# Fitting a minibinder to a viral exoribonuclease-like domain

This site posed a problem of mixed chemistry: hydrophobic side chains lay among lysines, asparagines and exposed backbone, so a binder had to cover the nonpolar patches without depriving their polar neighbours of partners. The target was a 3'-5' exoribonuclease Rv2179c-like domain-containing protein from a viral metagenome, and the binder had 66 residues. All structures and binding effects here are model predictions and should not be taken as experimental findings.

Target sequence: MTECMMDLETLSVRPHAVILVIGAIKFNRGETWDEKIDEKALEKLDTFYIRIKINSCMYVGLHSDAATEKWWNEQDEDVKYEALKNPDRVTLKTALIKFKEWFGTHPRTKIWGNGSSFDCTILGEAYKRCGLELPWKFWLERDLRTVMDLGEVKMCDLPQYQKHHALYDCYRQIIGFQRAEKNLGL

Starting binder: RDFDDIPIEENIALTKRLLERGGVFAAQGGQELLKAAKESGNQAVYDEARSLLMAYIEEEKRKARQ

Modelled complex:
């Protein structure tokens, strides 16, 4: 059963946030991945990663907030470059069309966020503002925070490779899910 | 292949508002307009984007001296 973990880099915590990056990884239930997170770990996975032009988000009325902008300004230059300044970007609408194509058409594919009330809500609002249909069914949204809390797994106890990179964050989140799944006997 | 879904006149207007507002990514809006104009071969928009960015940079320098 293939499922999707996603992670967004954004300029706001509100539902209508500007999206800088969409990262996602497809995974299967019941697996145990190598907890060494590096570039080689991603090479074997079905991944999605796209950077979005800021002006295209602003064009559809997406929001940035001052606290989030300040937080980004305080990050290391390589983190800021990857999320904000890297010129390899597409328009929001192109990103959403490509994500839907990658996500696929299977009617029962679950989509996970950390938490889903953040990632699914923000990505969903972007689809709405672009006049596009969601790639997932809303009842298939799943919340990693709830599972990790029940499984007594803390994100801070997980290995980390690159902070604030959407794909390495997805991998880390999947590792957290797998530990929680094992602890819960699932 | 990127499909540009921002009409160039609206991109100019957005860029002006971002540069007027300022902030950590205001210049990025200008750079995005500059790149779009270069890719489309639109020299008039390219010159305008460059002028807007230069004015923004000079104003930021003026503020820093105060």
């Amino acid at each position: 059963m293939t499922e999707c973990m996603m992670d967004l880099e954004t300029l706001s915590v509100r539902p209508h946030a500007v999206i800088l990056v969409i990262g996602a990884i497809k995974f299967n239930r019941g697996e145990t991945w190598d907890e060494k997170i590096d570039e080689k770990a991603l090479e074997k996975l079905d991944t999605f990663y796209i950077r979005i032009k800021i002006n295209s988000c602003m064009y559809v009325g997406l929001h940035s907030d001052a606290a989030t902008e300040k937080w980004w300004n305080e990050q290391d230059e390589d983190v800021k470059y990857e999320a904000l300044k890297n010129p390899d970007r597409v328009t929001l609408k192109t990103a959403l069309i490509k994500f839907k194509e990658w996500f696929g058409t299977h009617p029962r594919t679950k989509i996970w966020g950390n938490g889903s009330s953040f990632d699914c809500t923000i990505l969903g609002e972007a689809y709405k503002r672009c006049g596009l249909e969601l790639p997932w069914k809303f009842w298939l949204e799943r919340d990693l925070r709830t599972v990790m809390d029940l499984g007594e797994v803390k994100m801070c106890d997980l290995p980390q490779y690159q902070k604030h990179h959407a794909l390495y964050d997805c991998y880390r989140q999947i590792i957290g899910f797998q530990r929680a799944e094992k602890n819960l006997g699932l | 292949r990127d499909f540009d879904d921002i009409p160039i006149e609206e991109n100019i207007a957005l860029t002006k508002r971002l540069l007027e507002r300022g902030g950590v990514f205001a210049a990025q809006g200008g750079q995005e307009l500059l790149k779009a104009a270069k890719e489309s071969g639109n020299q008039a928009v390219y010159d305008e984007a460059r002028s807007l960015l230069m004015a923004y940079i000079e104003e930021e320098k003026r503020k820093a001296r105060q």

The binder's N-terminal loop lay along target Thr91 and Thr94, its first helix crossed target Met58 and Tyr59, and the next loop approached target Glu69. Its second helix faced target Ile54 and Asn55. Each candidate mutated the incumbent, the best binder so far, and was compared with it.

## The two helices and their flanking loops

For this binder, threonine 15 to lysine with glutamine 28 to tryptophan was predicted to hinder binding severely. Thr15 had hydrogen-bonded to target Asn55, and Gln28 had rested against target Ile54. Either larger side chain might have crowded the interface, but no reliable pose emerged to show it.

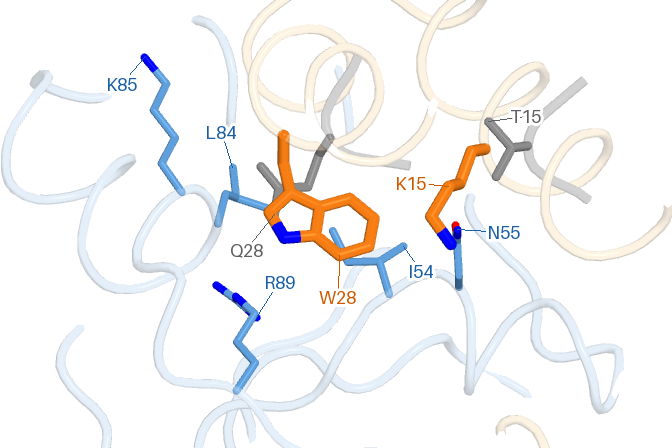
Threonine 15 to lysine and glutamine 28 to tryptophan near target Ile54, Asn55 and Lys85, with old side chains gray, new ones orange and target residues blue. Dashes in these pictures mark polar contacts in a single prediction; some don't hold up in repeat predictions, and the text doesn't count them.

The candidate carrying phenylalanine 25 to asparagine and glutamate 32 to tyrosine showed a large loss in predicted affinity and could not be placed with confidence. Phe25 had covered target Leu11, Ile54, Ser64 and Glu69, while Glu32 had hydrogen-bonded to the backbone of target Ile54 and Asn55. Losing either the ring or the carboxylate could have been responsible.

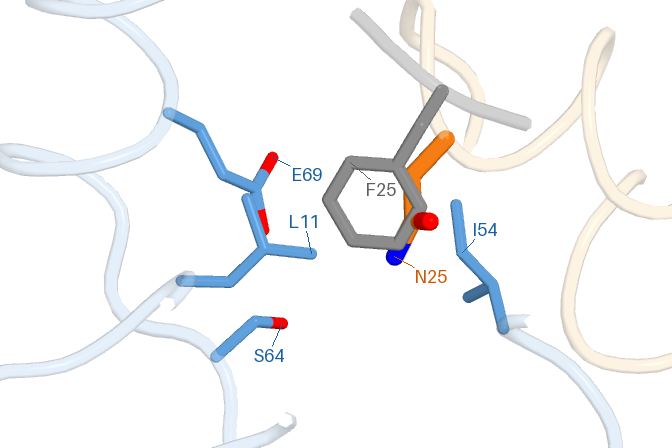
Phenylalanine 25 to asparagine, overlaid on the incumbent's pose beside target Leu11, Ile54, Ser64 and Glu69.

Bearing aspartate 2 to leucine and glutamate 10 to tyrosine, the binder was expected to bind far less strongly. Asp2 had formed a salt bridge with target Lys53 and hydrogen bonds with Thr91 and Thr94, which a leucine side chain cannot make. Glu10 had lain against target Tyr59. The new pose was uncertain, and the two effects inseparable.

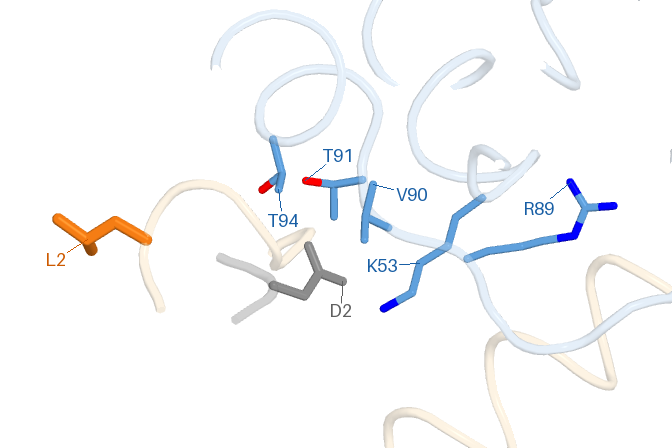
Aspartate 2 to leucine, overlaid on the incumbent's pose near target Lys53, Thr91 and Thr94.

Valine 24 to isoleucine made for a better predicted binder, which became the incumbent. Valine had touched target Glu69 and Asn73; isoleucine kept Asn73 and reached Trp72, Lys80 and Leu84. The extra carbon probably let the loop cover more nonpolar surface.

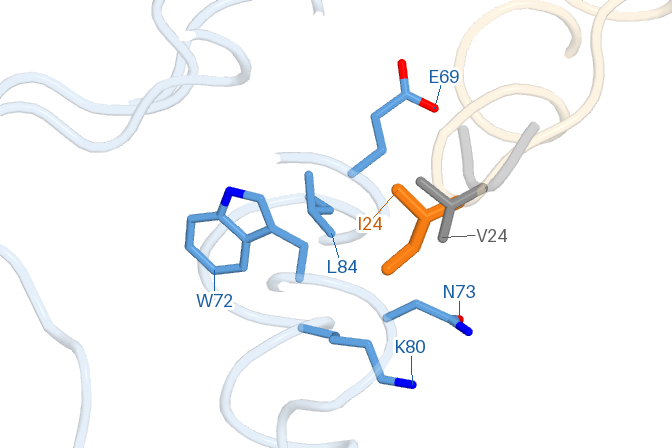
Valine 24 to isoleucine among target Glu69, Trp72, Asn73, Lys80 and Leu84.

Leucine 14 to phenylalanine with glutamate 32 to glutamine was computed to hinder binding badly, leaving no dependable pose. Leu14 had sat against target Met58 and Tyr59, where a rigid ring might not fit. Glutamine kept Glu32's length but lacked its charge, perhaps weakening the hydrogen bonds to the target backbone.

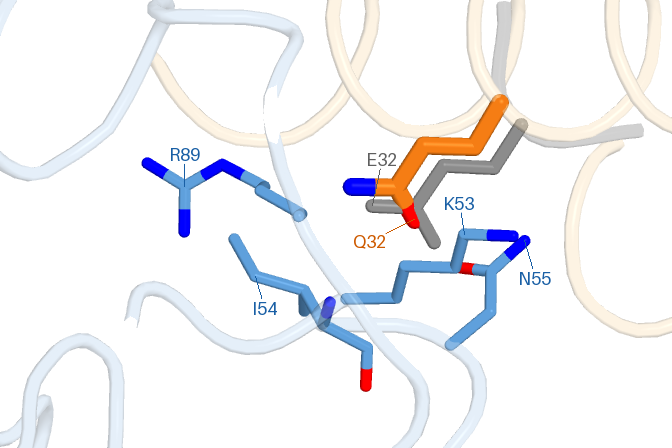
Glutamate 32 to glutamine beside target Lys53, Ile54, Asn55 and Arg89.

With asparagine 11 to serine and glutamine 28 to methionine, modelled affinity fell steeply and the binder's placement was again uncertain. Serine may have been too short to keep Asn11's hydrogen bond to target Asn55, and methionine removed an amide that had lain beside target Ile54 and Lys85.

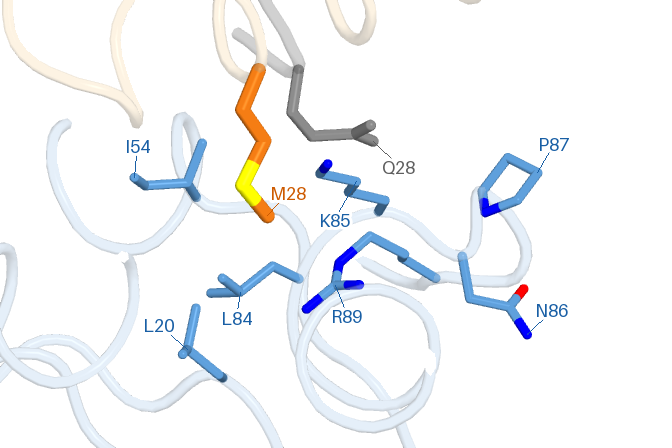
Glutamine 28 to methionine near target Ile54, Leu84 and Lys85.

Carrying glutamine 28 to tryptophan alone, the binder was predicted to bind much less strongly. No convincing pose was found, but this mutation evidently sufficed for a large loss. The indole may have been ill suited to glutamine's place against target Ile54 and Lys85.

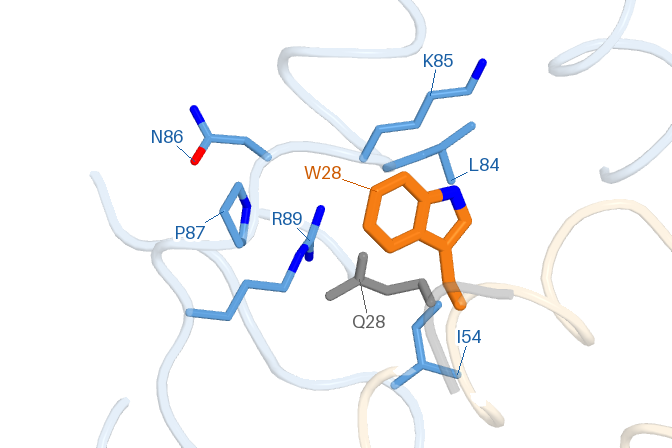
Glutamine 28 to tryptophan near target Ile54, Leu84 and Lys85.

## Around target Met58, Tyr59 and Lys53

Leucine 18 to isoleucine with lysine 35 to alanine made for a better binder in the model, and both were carried forward. Ile18 touched target Met58 as leucine had, and neither residue at binder position 35 held a persistent contact. Binder Leu14 gained contact with target Asn55, while binder Ile6 lost it and Arg21 lost a hydrogen bond to target Ser64. These shifts did not clearly explain the gain.

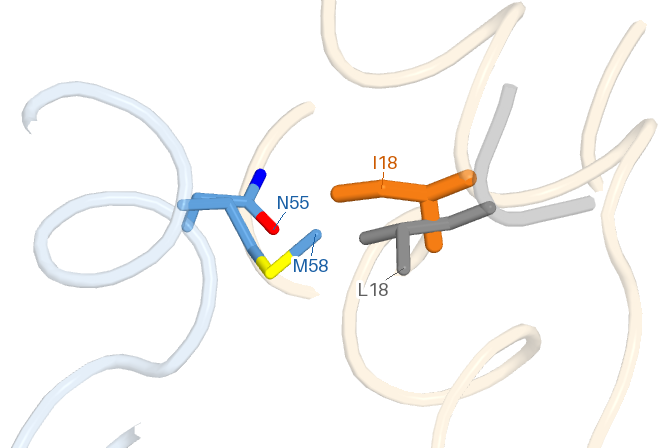
Leucine 18 to isoleucine beside target Asn55 and Met58.

Glutamate 10 to arginine with glutamate 32 to aspartate was predicted to hinder binding. Arg10 still lay against target Tyr59 but lacked the hydrogen bond Glu10 had by then formed with it. The shorter Asp32 kept the bonds to the target backbone but no longer packed against Ile54. A new salt bridge from binder Glu39 to target Lys53 apparently did not compensate.

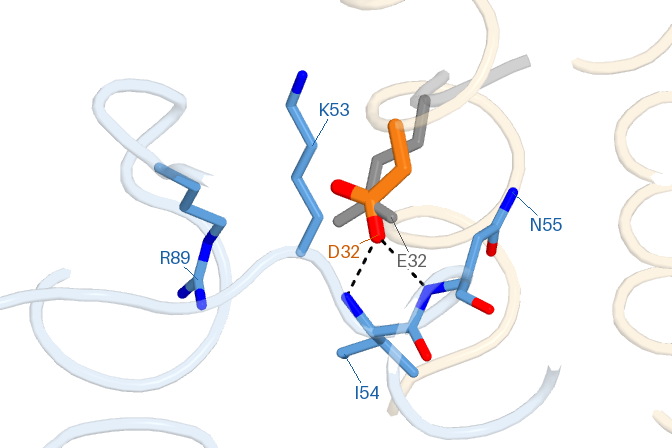
Glutamate 32 to aspartate beside target Lys53, Ile54 and Asn55.

The candidate with aspartate 2 to glutamate and isoleucine 24 to proline showed a loss in computed affinity. Despite its unchanged charge, Glu2 gave up the salt bridge to target Lys53 and kept only a hydrogen bond to the Thr91 backbone, suggesting that length mattered there. Pro24 retained target Glu69 and Asn73 but lost Trp72 and Leu84.

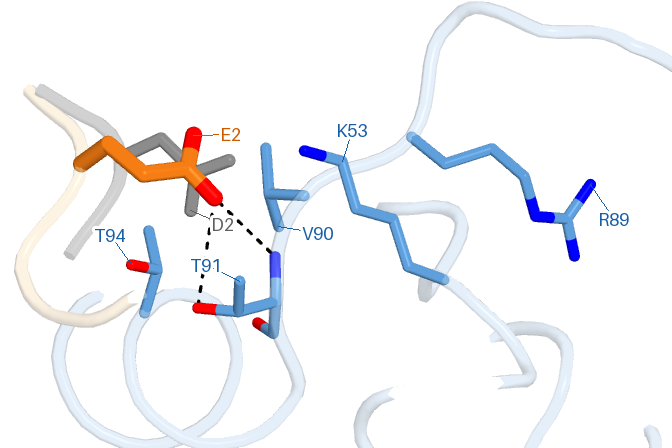
Aspartate 2 to glutamate near target Lys53, Val90, Thr91 and Thr94.

Given glutamine 28 to tryptophan, this incumbent was expected to bind far less strongly. Where glutamine had touched only target Ile54, the indole also reached Leu84 and Lys85. The wider contact brought no predicted benefit, and the contacts did not account for the loss.

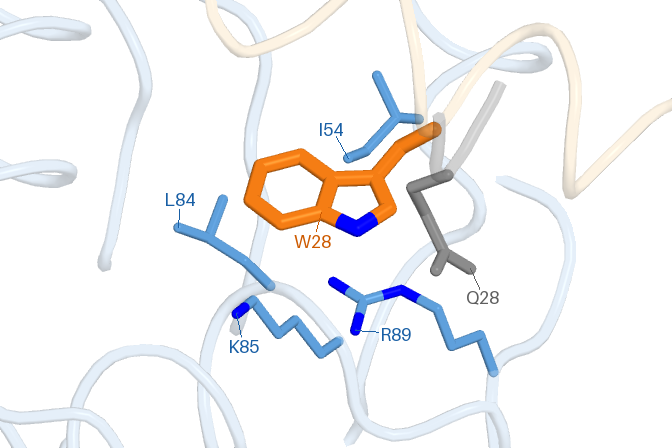
Glutamine 28 to tryptophan beside target Ile54, Leu84, Lys85 and Arg89.

Glutamate 32 to isoleucine made for a much worse predicted binder, with no trustworthy pose. An aliphatic side chain cannot accept hydrogen bonds, so it probably left the backbone of target Ile54 and Asn55 without its partner.

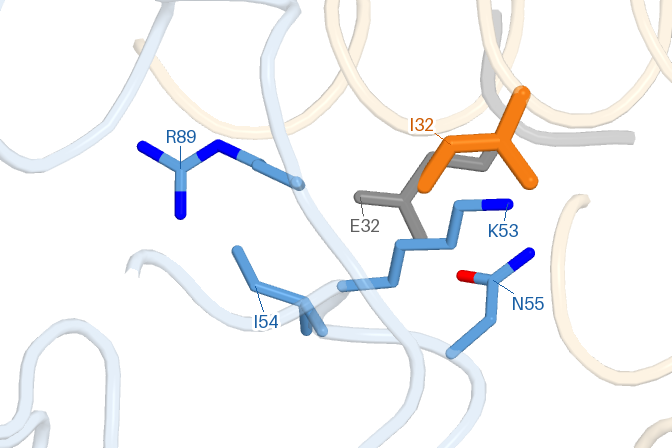
Glutamate 32 to isoleucine near target Lys53, Ile54 and Asn55.

On its own, glutamate 10 to arginine was modelled to hinder binding greatly. Arginine again kept the packing against target Tyr59 and lost the hydrogen bond, suggesting that the tyrosine hydroxyl preferred an acceptor. The contacts left unclear why the loss had been milder alongside Asp32.

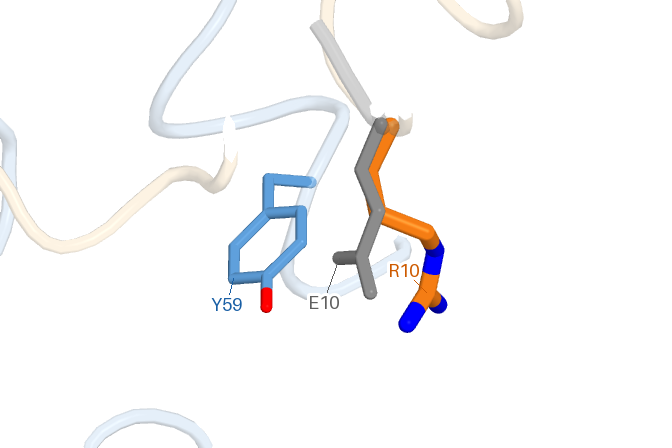
Glutamate 10 to arginine beside target Tyr59.

Combining glutamine 28 to tryptophan with glutamate 32 to aspartate gave a large drop in predicted affinity. Trp28 again spread over target Ile54, Leu84 and Lys85, and Asp32 again lost its packing against Ile54. The N-terminal loop also rearranged, with binder Asp2 losing its salt bridge to target Lys53.

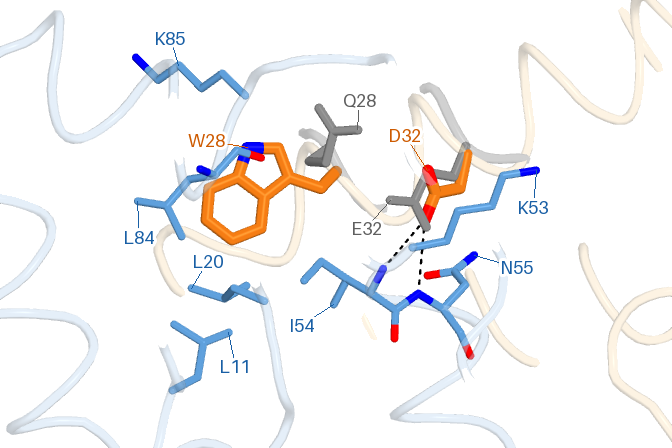
Glutamine 28 to tryptophan and glutamate 32 to aspartate near target Ile54, Asn55, Leu84 and Lys85.

## Target Asn55 and the neighbouring loop contacts

Bearing glycine 29 to asparagine and arginine 50 to tyrosine, the binder was predicted to bind more strongly, and it became the incumbent. Asn29 kept glycine's backbone hydrogen bond to target Asn55 and added one through its side chain. Binder position 50 made no lasting contact before or after. Binder Asp4 and Asp5 gained salt bridges to target Lys93 and Lys53 respectively, while binder Arg21 lost its bonds to target Ser64 and Glu69. The new amide was a plausible contributor, but neither mutation was tested alone.

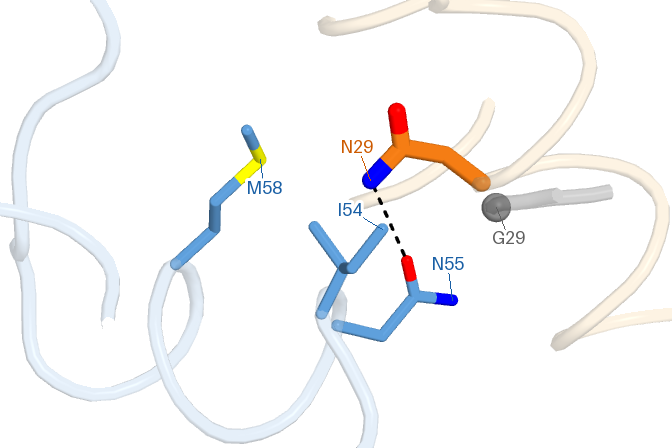
Glycine 29 to asparagine beside target Ile54, Asn55 and Met58.

Arginine 21 to glutamine with glutamine 28 to tryptophan made for a worse binder by prediction. Neither residue at binder position 21 engaged the target consistently, and Trp28 touched target Lys85 just as glutamine had. The contacts offered no explanation, though the direction matched the earlier Trp28 candidates.

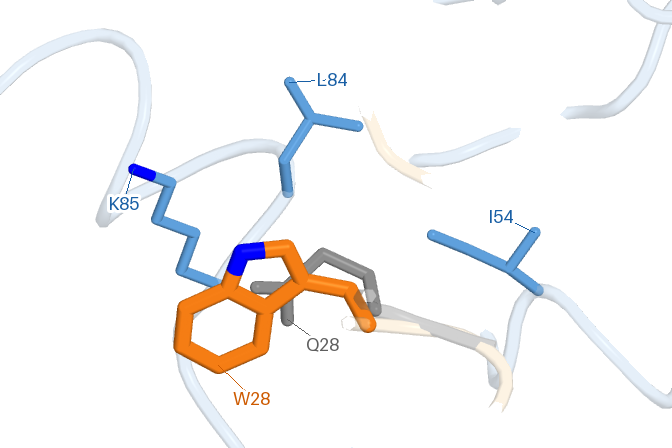
Glutamine 28 to tryptophan near target Ile54, Leu84 and Lys85.

Aspartate 4 to tyrosine with isoleucine 24 to leucine was computed to hinder binding severely, and the pose was unresolved. Tyrosine could not preserve Asp4's salt bridge to target Lys93. Leucine moved the branch point of a side chain that had fitted against target Glu69, Lys70 and Asn73. Either might have been costly.

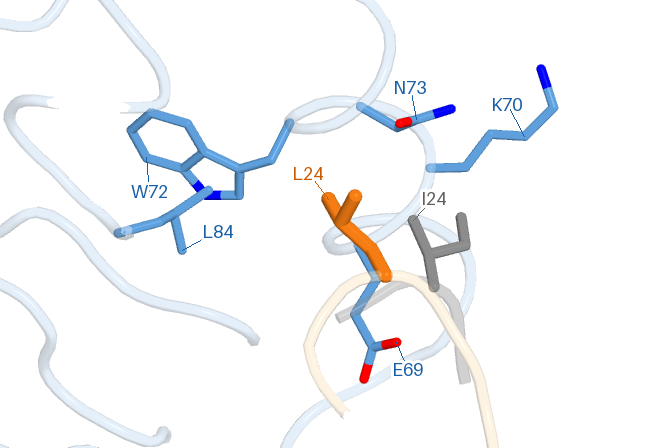
Isoleucine 24 to leucine near target Glu69, Lys70, Trp72 and Asn73.

## The interface as a whole

The best design carried leucine 18 to isoleucine, valine 24 to isoleucine, glycine 29 to asparagine, lysine 35 to alanine and arginine 50 to tyrosine. It was predicted to bind far better than the starting binder, with a confidently modelled interface.

Final binder: RDFDDIPIEENIALTKRILERGGIFAAQNGQELLAAAKESGNQAVYDEAYSLLMAYIEEEKRKARQ

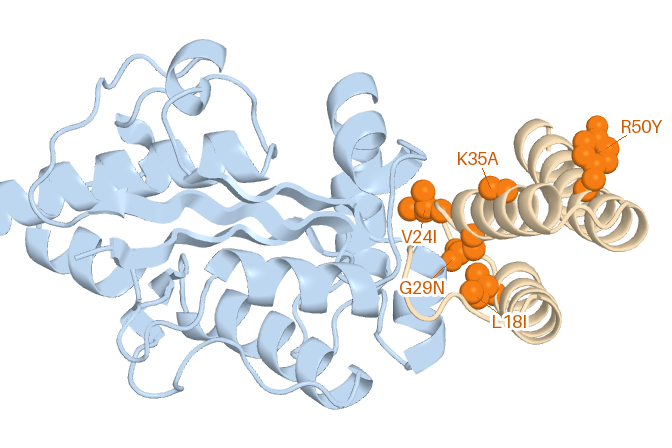
The whole final complex, with the target pale blue, the binder pale orange and side chains differing from the start as orange spheres.

The predictions favored polar partners around target Asn55, supplied by binder Asn11, Thr15 and Asn29, with glutamate at binder position 32 bonding to the target backbone and pairing with Arg89. They also favored glutamate at position 10 for target Tyr59, and aspartates at 2, 4 and 5 facing target Lys53 and Lys93.

The preferred nonpolar cover came from binder Leu14 and Ile18 over target Met58, Ile24 beside target Glu69 and Asn73, and Phe25, which ended up against target Trp72 and Leu84. Apart from Glu10, Ile24, Gln28 and Glu32, these preferences rested on paired mutations or contacts alone. The models argued most clearly for keeping glutamine rather than tryptophan at binder position 28, and for avoiding arginine at 10 and isoleucine at 32.